The target is a bacterial DUF5615 domain-containing protein: MKILLDMNLSPSWVSTLRDGGHQATHWSSVGDASAPDTEIMQWARDHEHVVFTHDLDYGALLYATNASAPSVIQIRGEELRPQFIGDLVMSAIRKASVDLLAGALVTIDPHKMRISTLPLGRKG

The starting binder is an antibody Fv, made of heavy-chain and light-chain variable domains: VH: EVQLVQSGAEVKKPGSSVKVSCKASGGIFSDYAFSWVRQAPGQGLEWMGVIIPILGVTDYAQKFQGRVTITADESTSTAYMELSSLRSEDTAVYYCARALDFLEPTTILYWGQGTLVTVSS VL: NFMLTQPHSVSESPGKTVTISCTRSSGSIGSDYVQWYQQRPGSAPTTVIYRQDERMSGVPDRFSGSIDSSSNSASLTISGLKTEDEADYYCQSSEFSKGIIVFGGGTKLTVL

Folding the sequences together gives this model.
């Protein structure tokens, strides 16, 4: 899976994701460190990458724009280091791979993974 | 530091309405969901409803449908709860509460100080 | 909708351990998250546990939360009880797809 990490996650995730069999790129190797999230999301959309983030801004933009892409993996916890949550994240990506390729927001915390199909809307 | 600061205590007559404010700080207002919860004297916590401003969503407890309106003003970082057709059994402390974020609007983490509303004839 | 049932009161001595139960009437306890709130007399509630077992910042590690699918319940466990733990405790869960938040009836903890 092609995965783009935003500036708010450690570049050390790149090697962790590559060791897990994924194509991983950190935004710091792609564009301006101060790029707005809309530019990062557009690049991910144009290059068919899933965005991996801890930042709520990507989920907020998916809601606000009613977008069908890019898919986003959102970490929902205080521990962000790959040596502690790497296995959890790899398991979640495997389980959600079909949804992530089709367009989804996937949220991951120690207890639950939740999959919301894009475009997002009220879950009534 | 997260703070939820509510408007002051109110004394109301039966049949009137009350509007309680909740000013939020400690984060970007649109990242969160806000619930209103009341507690009558000597009673437990009773959920009234929630607003998720980024989604434009409100949900109300069935008991309060038609009497409660929850709104938010993002420019002032303030949530509001208005309860109409007040009765003596609406005498309670009214709390605003902030969820973890808009993705988990039912995981309440922070509470306001409470607003006493007394409904007396 | 579902209900969350708690014991009306529990008591235990300082230094001991107490467990407060929270039983869900319908649907699985694991279908959404469980939170626990502490309320001292005359004060607003404060969050002690969220997402089943996550401690709020500043909450001592002697507070712990768990769920049990076989009894369809959540538990708040307080070890090494102190007199300052005397309060009302509420569990809370939800059915977000229906826009519903549900509180348990509350448990008065007395430390004697």
């Amino acid at each position: 899976m092609k995965i783009l990490l935003d500036m708010n996650l450690s570049p050390s995730w790149v090697s962790t994701l590559r060791d897990g069999g994924h194509q991983a790129t950190h935004w710091s190797s792609v564009g301006d460190a101060s790029a707005p999230d809309t530019e990062i999301m557009q690049w991910a959309r144009d290059h068919e990458h899933v965005v991996f983030t801890h930042d709520l801004d990507y989920g907020a933009l998916l809601y606000a724009t009613n977008a069908s892409a890019p898919s986003v993996i959102q970490i929902r916890g205080e521990e962000l280091r790959p040596q502690f949550i790497g296995d959890l994240v790899m398991s979640a990506i495997r389980k959600a791979s079909v949804d992530l390729l089709a367009g989804a927001l996937v949220t991951i915390d120690p207890h639950k993974m939740r999959i919301s199909t894009l475009p997002l809307g009220r879950k009534g | 530091e997260v703070q939820l600061v509510q408007s002051g205590a109110e004394v109301k007559k039966p049949g009137s309405s009350v509007k309680v404010s909740c000013k939020a700080s400690g984060g970007i207002f649109s990242d969160y969901a806000f619930s209103w919860v009341r507690q009558a004297p000597g009673q437990g916590l009773e959920w009234m409803g929630v607003i998720i401003p980024i989604l434009g969503v409100t949900d109300y407890a069935q008991k309060f449908q038609g009497r409660v309106t929850i709104t938010a003003d993002e420019s002032t970082s303030t949530a509001y709860m208005e309860l109409s057709s007040l009765r003596s059994e609406d005498t309670a402390v009214y709390y605003c509460a902030r969820a973890l974020d808009f993705l988990e609007p039912t995981t309440i983490l922070y509470w306001g100080q409470g607003t006493l509303v007394t409904v007396s004839s | 909708n579902f209900m969350l049932t708690q014991p009306h009161s529990v008591s235990e001595s300082p230094g001991k351990t107490v467990t407060i139960s929270c039983t869900r009437s319908s649907g699985s306890i694991g279908s959404d998250y469980v939170q626990w709130y502490q309320q001292r007399p005359g004060s607003a509630p404060t969050t002690v546990i969220y997402r089943q077992d996550e401690r709020m910042s500043g909450v001592p590690d002697r507070f712990s939360g768990s769920i049990d699918s076989s009894s369809n319940s959540a538990s708040l466990t307080i070890s090494g009880l102190k007199t300052e733990d005397e309060a009302d405790y509420y569990c809370q869960s939800s059915e977000f797809s229906k826009g519903i938040i549900v509180f348990g009836g509350g448990t008065k903890l007395t430390v004697l």

The site includes a helical patch on the target, where Leu56, Gly59, Ala60 and Tyr63 offer a largely nonpolar surface beside the acidic Asp57. Much of the rest is polar or charged, including target Arg76, Asp109, His111, Lys112 and Arg114, and a tail carrying Arg122 and Lys123. Residues are numbered sequentially along each chain, without an antibody numbering scheme. All structures and outcomes here come from comparing computed models of the interface, and none is measured.

## Heavy-chain Asp101 to leucine

Q: What happens with leucine in place of heavy-chain Asp101, in CDR-H3?

A: The mutant comes out behind the starting design in the prediction. Aspartate rests against target Leu56 and forms a salt bridge with target Arg76. Leucine could suit the nonpolar neighbour but cannot pair with arginine. The lost charge is a plausible cause, although the mutant's placement is too uncertain to confirm it.

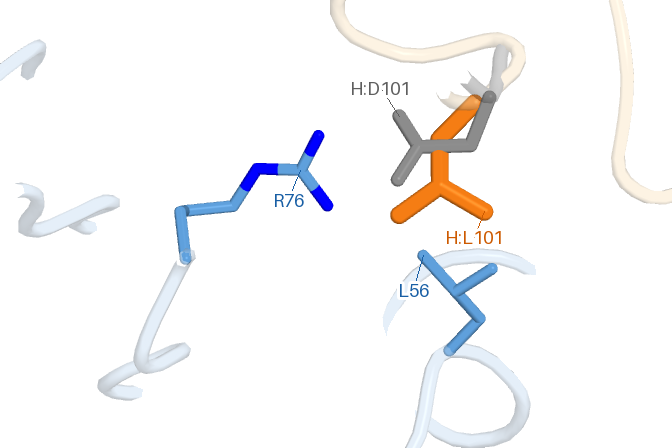
Leucine (orange) in place of heavy-chain Asp101 (gray), laid onto the earlier design's pose, with target Leu56 and Arg76 in blue. Dashes in these pictures mark polar contacts in a single prediction; the text goes by what most predictions agree on, which may be fewer bonds.

## Light-chain Lys98 to asparagine

Q: How does the design fare with asparagine in place of light-chain Lys98, in CDR-L3?

A: Predicted binding is weaker, so lysine stays. It only grazes Gly124, the target's last residue, and the shorter, neutral asparagine yields no reliable model of the complex. So faint a contact does not explain the loss.

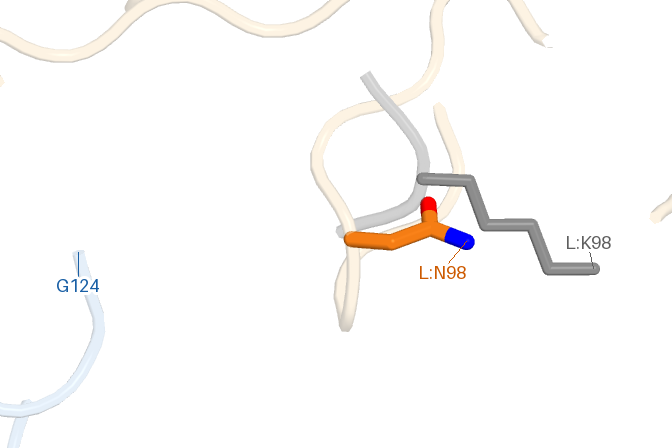
Asparagine in place of light-chain Lys98, shown with target Gly124.

## Heavy-chain Asp101 to glutamate

Q: What does glutamate do in place of heavy-chain Asp101?

A: The modelled interface deteriorates, and the swap is dropped. Glutamate keeps the charge that pairs with target Arg76 but carries it one carbon farther out. Its contacts cannot be read with confidence. Taken with the leucine mutant, this suggests that length matters along with charge beside target Leu56 and Arg76.

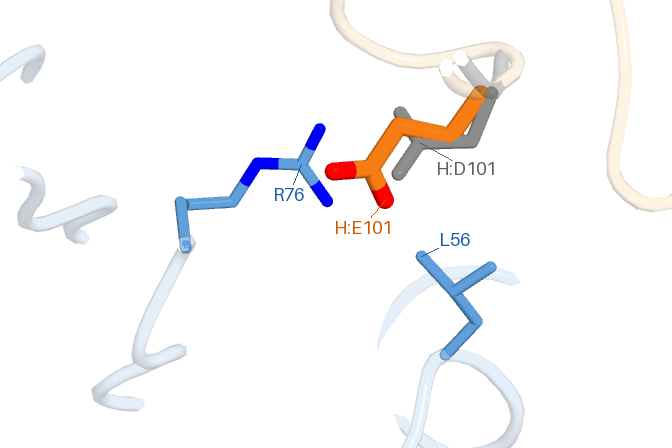
Glutamate in place of heavy-chain Asp101, overlaid on the earlier pose with target Leu56 and Arg76.

## Light-chain Tyr33 to aspartate

Q: What follows from aspartate in place of light-chain Tyr33, in CDR-L1?

A: This swap is predicted to be harmful and is not kept. Tyrosine hydrogen-bonds to target Asp109 and lies against target Lys112 and Arg114, whereas the mutant has no well-defined position. An acid might attract those basic residues, but it gives up the ring's broad surface and may repel target Asp109.

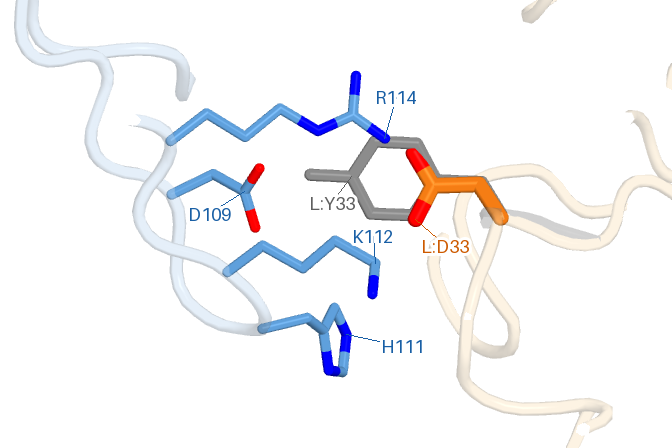
Aspartate in place of light-chain Tyr33, overlaid on the earlier pose with target Asp109, His111, Lys112 and Arg114.

## Light-chain Glu54 to leucine

Q: What is the effect of leucine in place of light-chain Glu54, in CDR-L2?

A: The prediction puts this mutant behind the starting design. Glutamate only brushes target Pro110 and His111, and the model cannot say where leucine would sit. A greasy side chain may be a poor match for this edge of the site, but the contacts offer no clear reason.

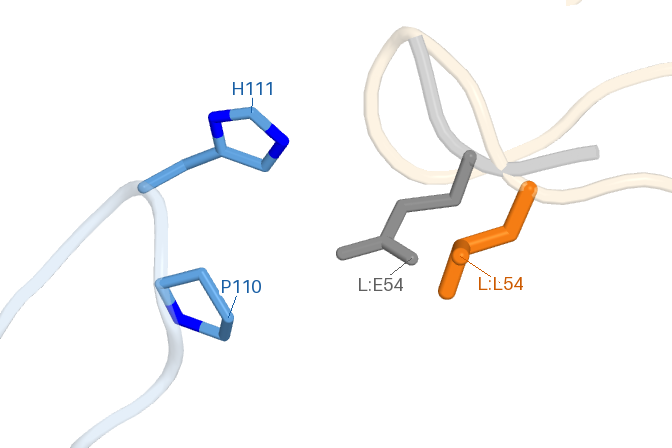
Leucine in place of light-chain Glu54, shown with target Pro110 and His111.

## Light-chain Ser31 to isoleucine

Q: How does isoleucine do in place of light-chain Ser31, in CDR-L1?

A: Predicted binding weakens, and serine stays. It has just a glancing contact with target Lys112, and the mutant cannot be placed reliably. On either side of the serine, the light-chain Gly30 backbone hydrogen-bonds to target Lys112 and light-chain Asp32 pairs with target Arg114. A bulky, branched side chain between them might disturb the loop.

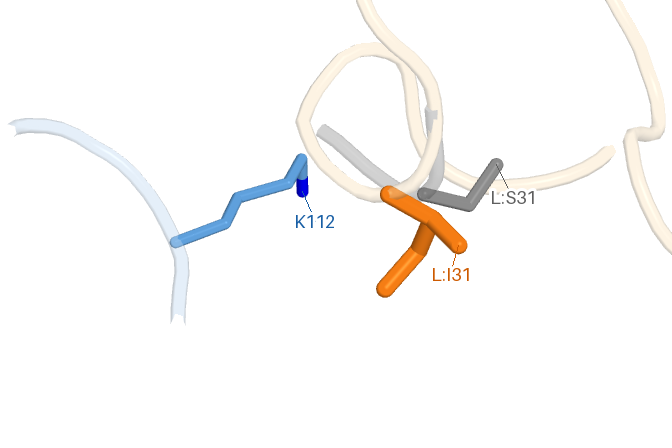
Isoleucine in place of light-chain Ser31, overlaid on the earlier pose with target Lys112.

## Light-chain Glu54 to serine

Q: What about serine in place of light-chain Glu54?

A: The modelled interface gets worse, so the starting design remains the best design so far. The mutant's contacts are uncertain, and glutamate's light touch on target Pro110 and His111 explains little. Since nonpolar leucine and small, polar serine both fall behind, the negative charge may be what counts.

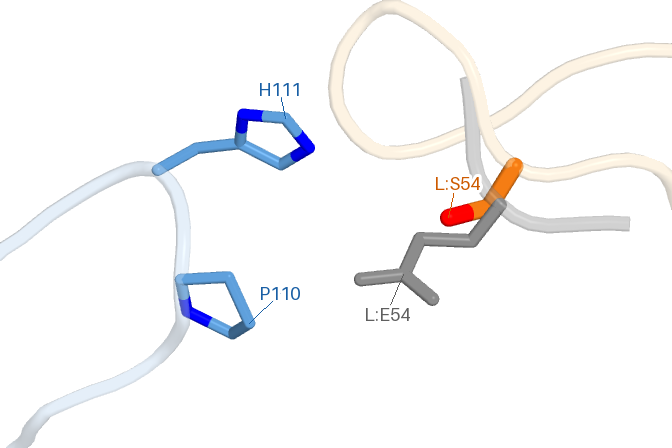
Serine in place of light-chain Glu54, shown with target Pro110 and His111.

## Heavy-chain Leu55 to alanine

Q: What happens with alanine in place of heavy-chain Leu55, in CDR-H2?

A: The mutant comes out ahead in the prediction and becomes the best design so far. Leucine and alanine both sit against target Tyr63, so the contact alone does not explain the gain. Perhaps a methyl group lets the loop settle against the ring with less crowding.

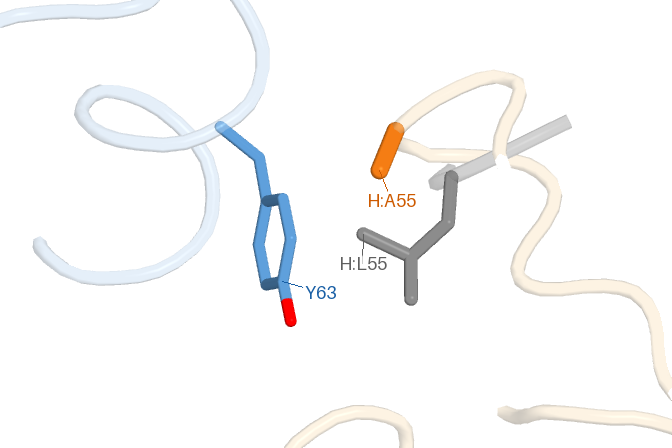
Alanine in place of heavy-chain Leu55, shown with target Tyr63.

## Light-chain Tyr33 to arginine

Q: With heavy-chain Ala55 carried forward, what does arginine do in place of light-chain Tyr33?

A: Predicted binding is far weaker, and tyrosine stays. Arginine could in principle pair with target Asp109, the tyrosine's hydrogen-bond partner, but it brings positive charge to where the ring meets target Lys112 and Arg114. No dependable arrangement emerges to test that idea. With either charge disfavored, a neutral aromatic seems to suit this mixed patch.

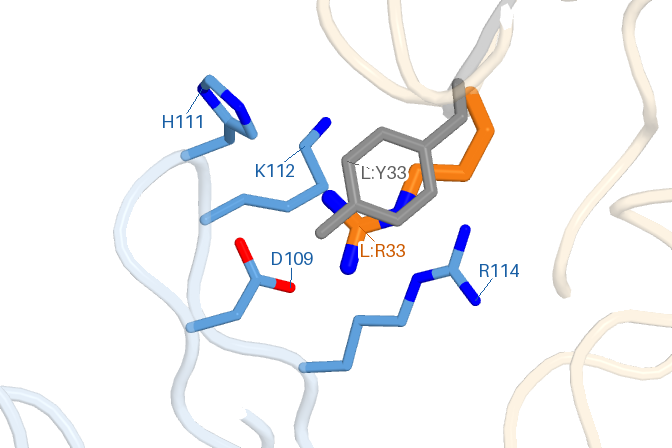
Arginine in place of light-chain Tyr33, overlaid on the earlier pose with target Asp109, His111, Lys112 and Arg114.

## Heavy-chain Val57 to glycine

Q: What is the effect of glycine in place of heavy-chain Val57, in CDR-H2?

A: The modelled interface improves, and glycine joins heavy-chain Ala55 in the best design so far. Valine leans on target Arg122, while glycine only skims target Lys123. No added packing here accounts for the gain. Removing valine's branch next to the backbone may let the loop and the target's tail fit together more easily.

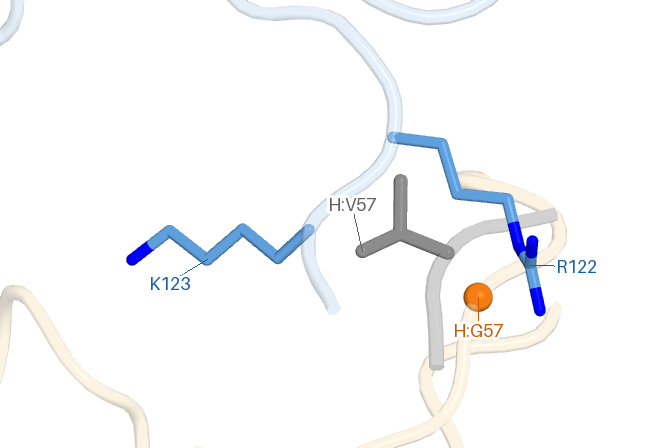
Glycine in place of heavy-chain Val57, shown with target Arg122 and Lys123.

## Heavy-chain Asp31 to tyrosine

Q: How does the design fare with tyrosine in place of heavy-chain Asp31, in CDR-H1?

A: The swap is predicted to be helpful and is carried forward. Aspartate touches target Leu56 and, in the starting design, lies near the like-charged target Asp57. Tyrosine spreads across target Leu56, Asp57 and Ala60 and hydrogen-bonds to that aspartate. The gain probably comes from covering more of the helix while trading repulsion for a hydrogen bond.

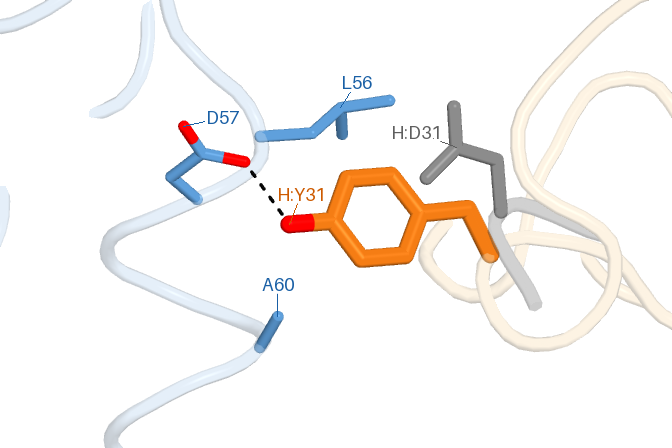
Tyrosine in place of heavy-chain Asp31, shown with target Leu56, Asp57 and Ala60.

## Heavy-chain Asp101 to glutamate, revisited

Q: With heavy-chain Tyr31, Ala55 and Gly57 present, what does glutamate do in place of heavy-chain Asp101?

A: It again falls behind in the prediction, so aspartate stays. Glutamate keeps the contact with target Leu56 and the salt bridge to target Arg76. Elsewhere, light-chain Tyr33 gains a contact with target His111, while heavy-chain Tyr31 no longer packs against target Asp57. Making room for the longer acid may shift the surrounding interface unfavorably.

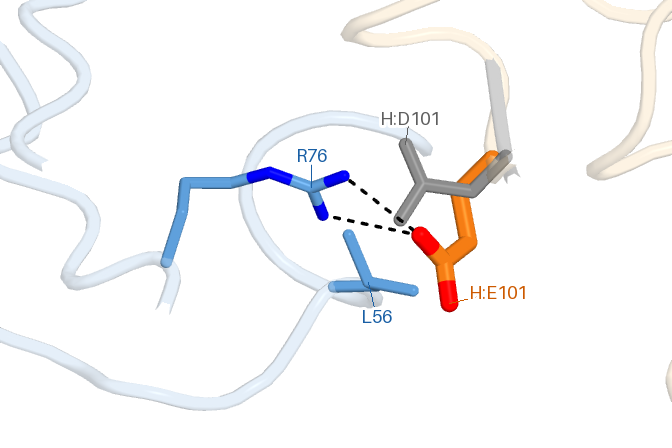
Glutamate in place of heavy-chain Asp101, shown with target Leu56 and Arg76.

## Heavy-chain Gly57 to lysine

Q: What follows from lysine in place of heavy-chain Gly57?

A: Predicted binding is about the same, and glycine is retained. Where glycine skims target Lys123, lysine finds no consistent partner, and the salt bridge from heavy-chain Asp59 to target Lys123 is lost without evident cost. A long side chain is thus tolerated, which suggests that valine's drawback is shape more than size.

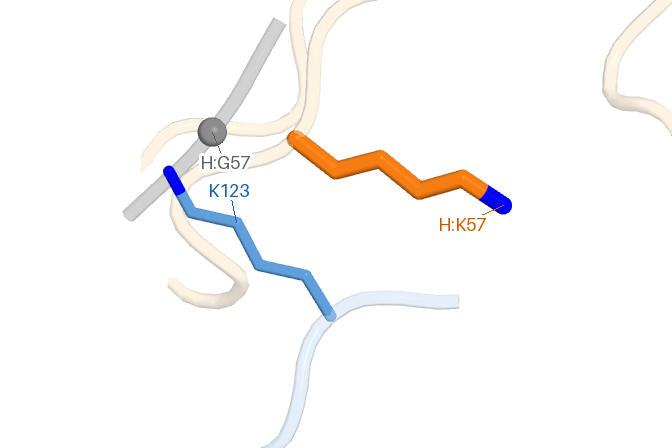
Lysine in place of heavy-chain Gly57, shown with target Lys123.

## Light-chain Ser31 to asparagine

Q: How does asparagine do in place of light-chain Ser31?

A: The swap is predicted to be harmless but brings no gain, so serine stays. Either residue just reaches target Lys112. This position may accept a modest polar side chain more readily than isoleucine, although the two swaps are made in different backgrounds.

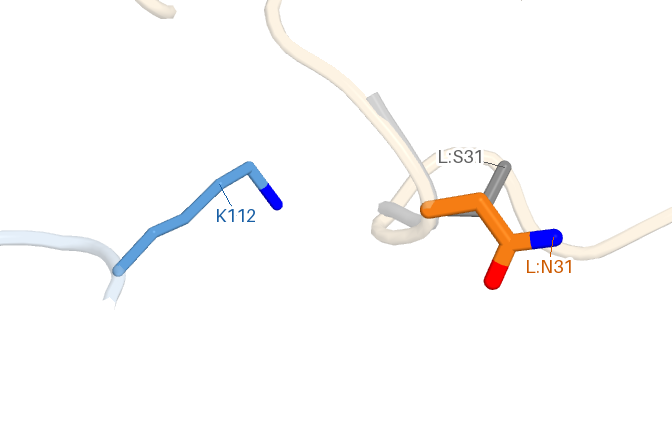
Asparagine in place of light-chain Ser31, shown with target Lys112.

## Light-chain Phe96 to tyrosine

Q: What happens with tyrosine in place of light-chain Phe96, in CDR-L3?

A: The mutant comes out roughly level in the prediction, leaving the best design so far unchanged. Either ring lies against target Arg114, a common pairing for aromatic side chains. The added hydroxyl appears to contribute little.

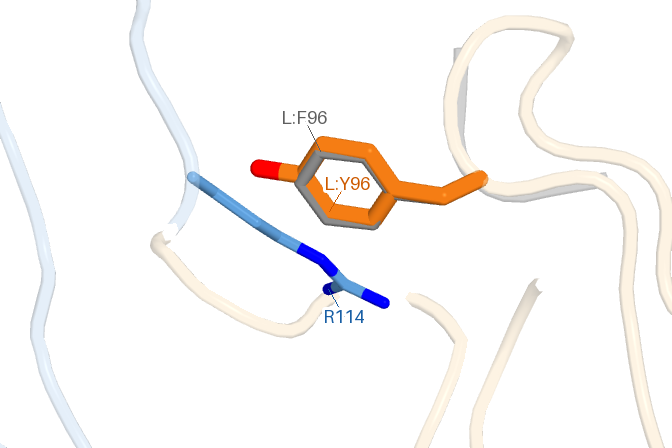
Tyrosine in place of light-chain Phe96, shown with target Arg114.

## The design and its interface

The best design overall has this sequence: VH: EVQLVQSGAEVKKPGSSVKVSCKASGGIFSYYAFSWVRQAPGQGLEWMGVIIPIAGGTDYAQKFQGRVTITADESTSTAYMELSSLRSEDTAVYYCARALDFLEPTTILYWGQGTLVTVSS VL: NFMLTQPHSVSESPGKTVTISCTRSSGSIGSDYVQWYQQRPGSAPTTVIYRQDERMSGVPDRFSGSIDSSSNSASLTISGLKTEDEADYYCQSSEFSKGIIVFGGGTKLTVL

Its heavy chain carries tyrosine in place of Asp31, alanine in place of Leu55 and glycine in place of Val57, and its light chain is unchanged. It comes out far ahead of the starting design in the prediction, with a confidently modelled interface.

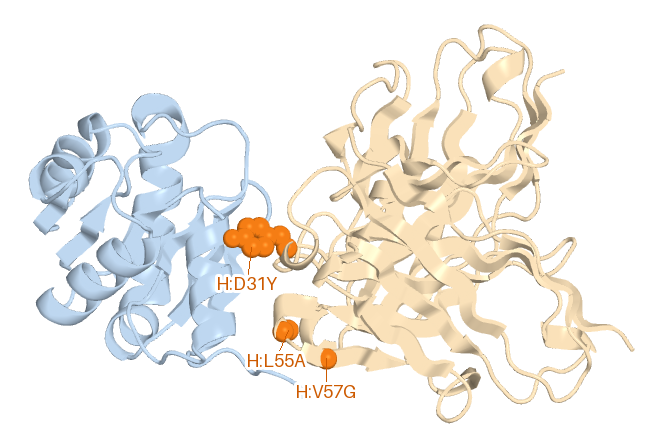
The whole final complex, with the target in pale blue, the binder in pale orange and the side chains that differ from the start as orange spheres.

On the target's helical patch, the predictions favor aromatic and nonpolar cover. Heavy-chain Phe102 spans target Leu56, Gly59, Ala60 and Tyr63, supported by heavy-chain Ile54 and Leu103, though no swap tests these positions. Heavy-chain position 31 favors tyrosine, which both packs and hydrogen-bonds, over an acid near target Asp57. In CDR-H2, a small residue suits position 55, where alanine meets target Tyr63 and makes a backbone-to-backbone hydrogen bond with target Lys123. Heavy-chain position 57 favors glycine over valine and tolerates lysine.

Around the target's basic residues, the models place acids: heavy-chain Asp101 and Glu104 at target Arg76, heavy-chain Asp59 at target Lys123, and light-chain Asp32 at target Arg114, with light-chain Asp53 hydrogen-bonding to target His111. Of these, only heavy-chain Asp101 is varied, and the short acid is preferred there. Neutral rings also suit this region, with light-chain Tyr33 linking target Asp109 and Lys112, and either phenylalanine or tyrosine at light-chain position 96 against target Arg114.

The predictions disfavor leucine or glutamate at heavy-chain position 101, and aspartate or especially arginine at light-chain position 33. They also advise care at the rim: isoleucine in place of light-chain Ser31, leucine or serine in place of light-chain Glu54, and asparagine in place of light-chain Lys98 all weaken predicted binding, even though the original residues hardly reach the target.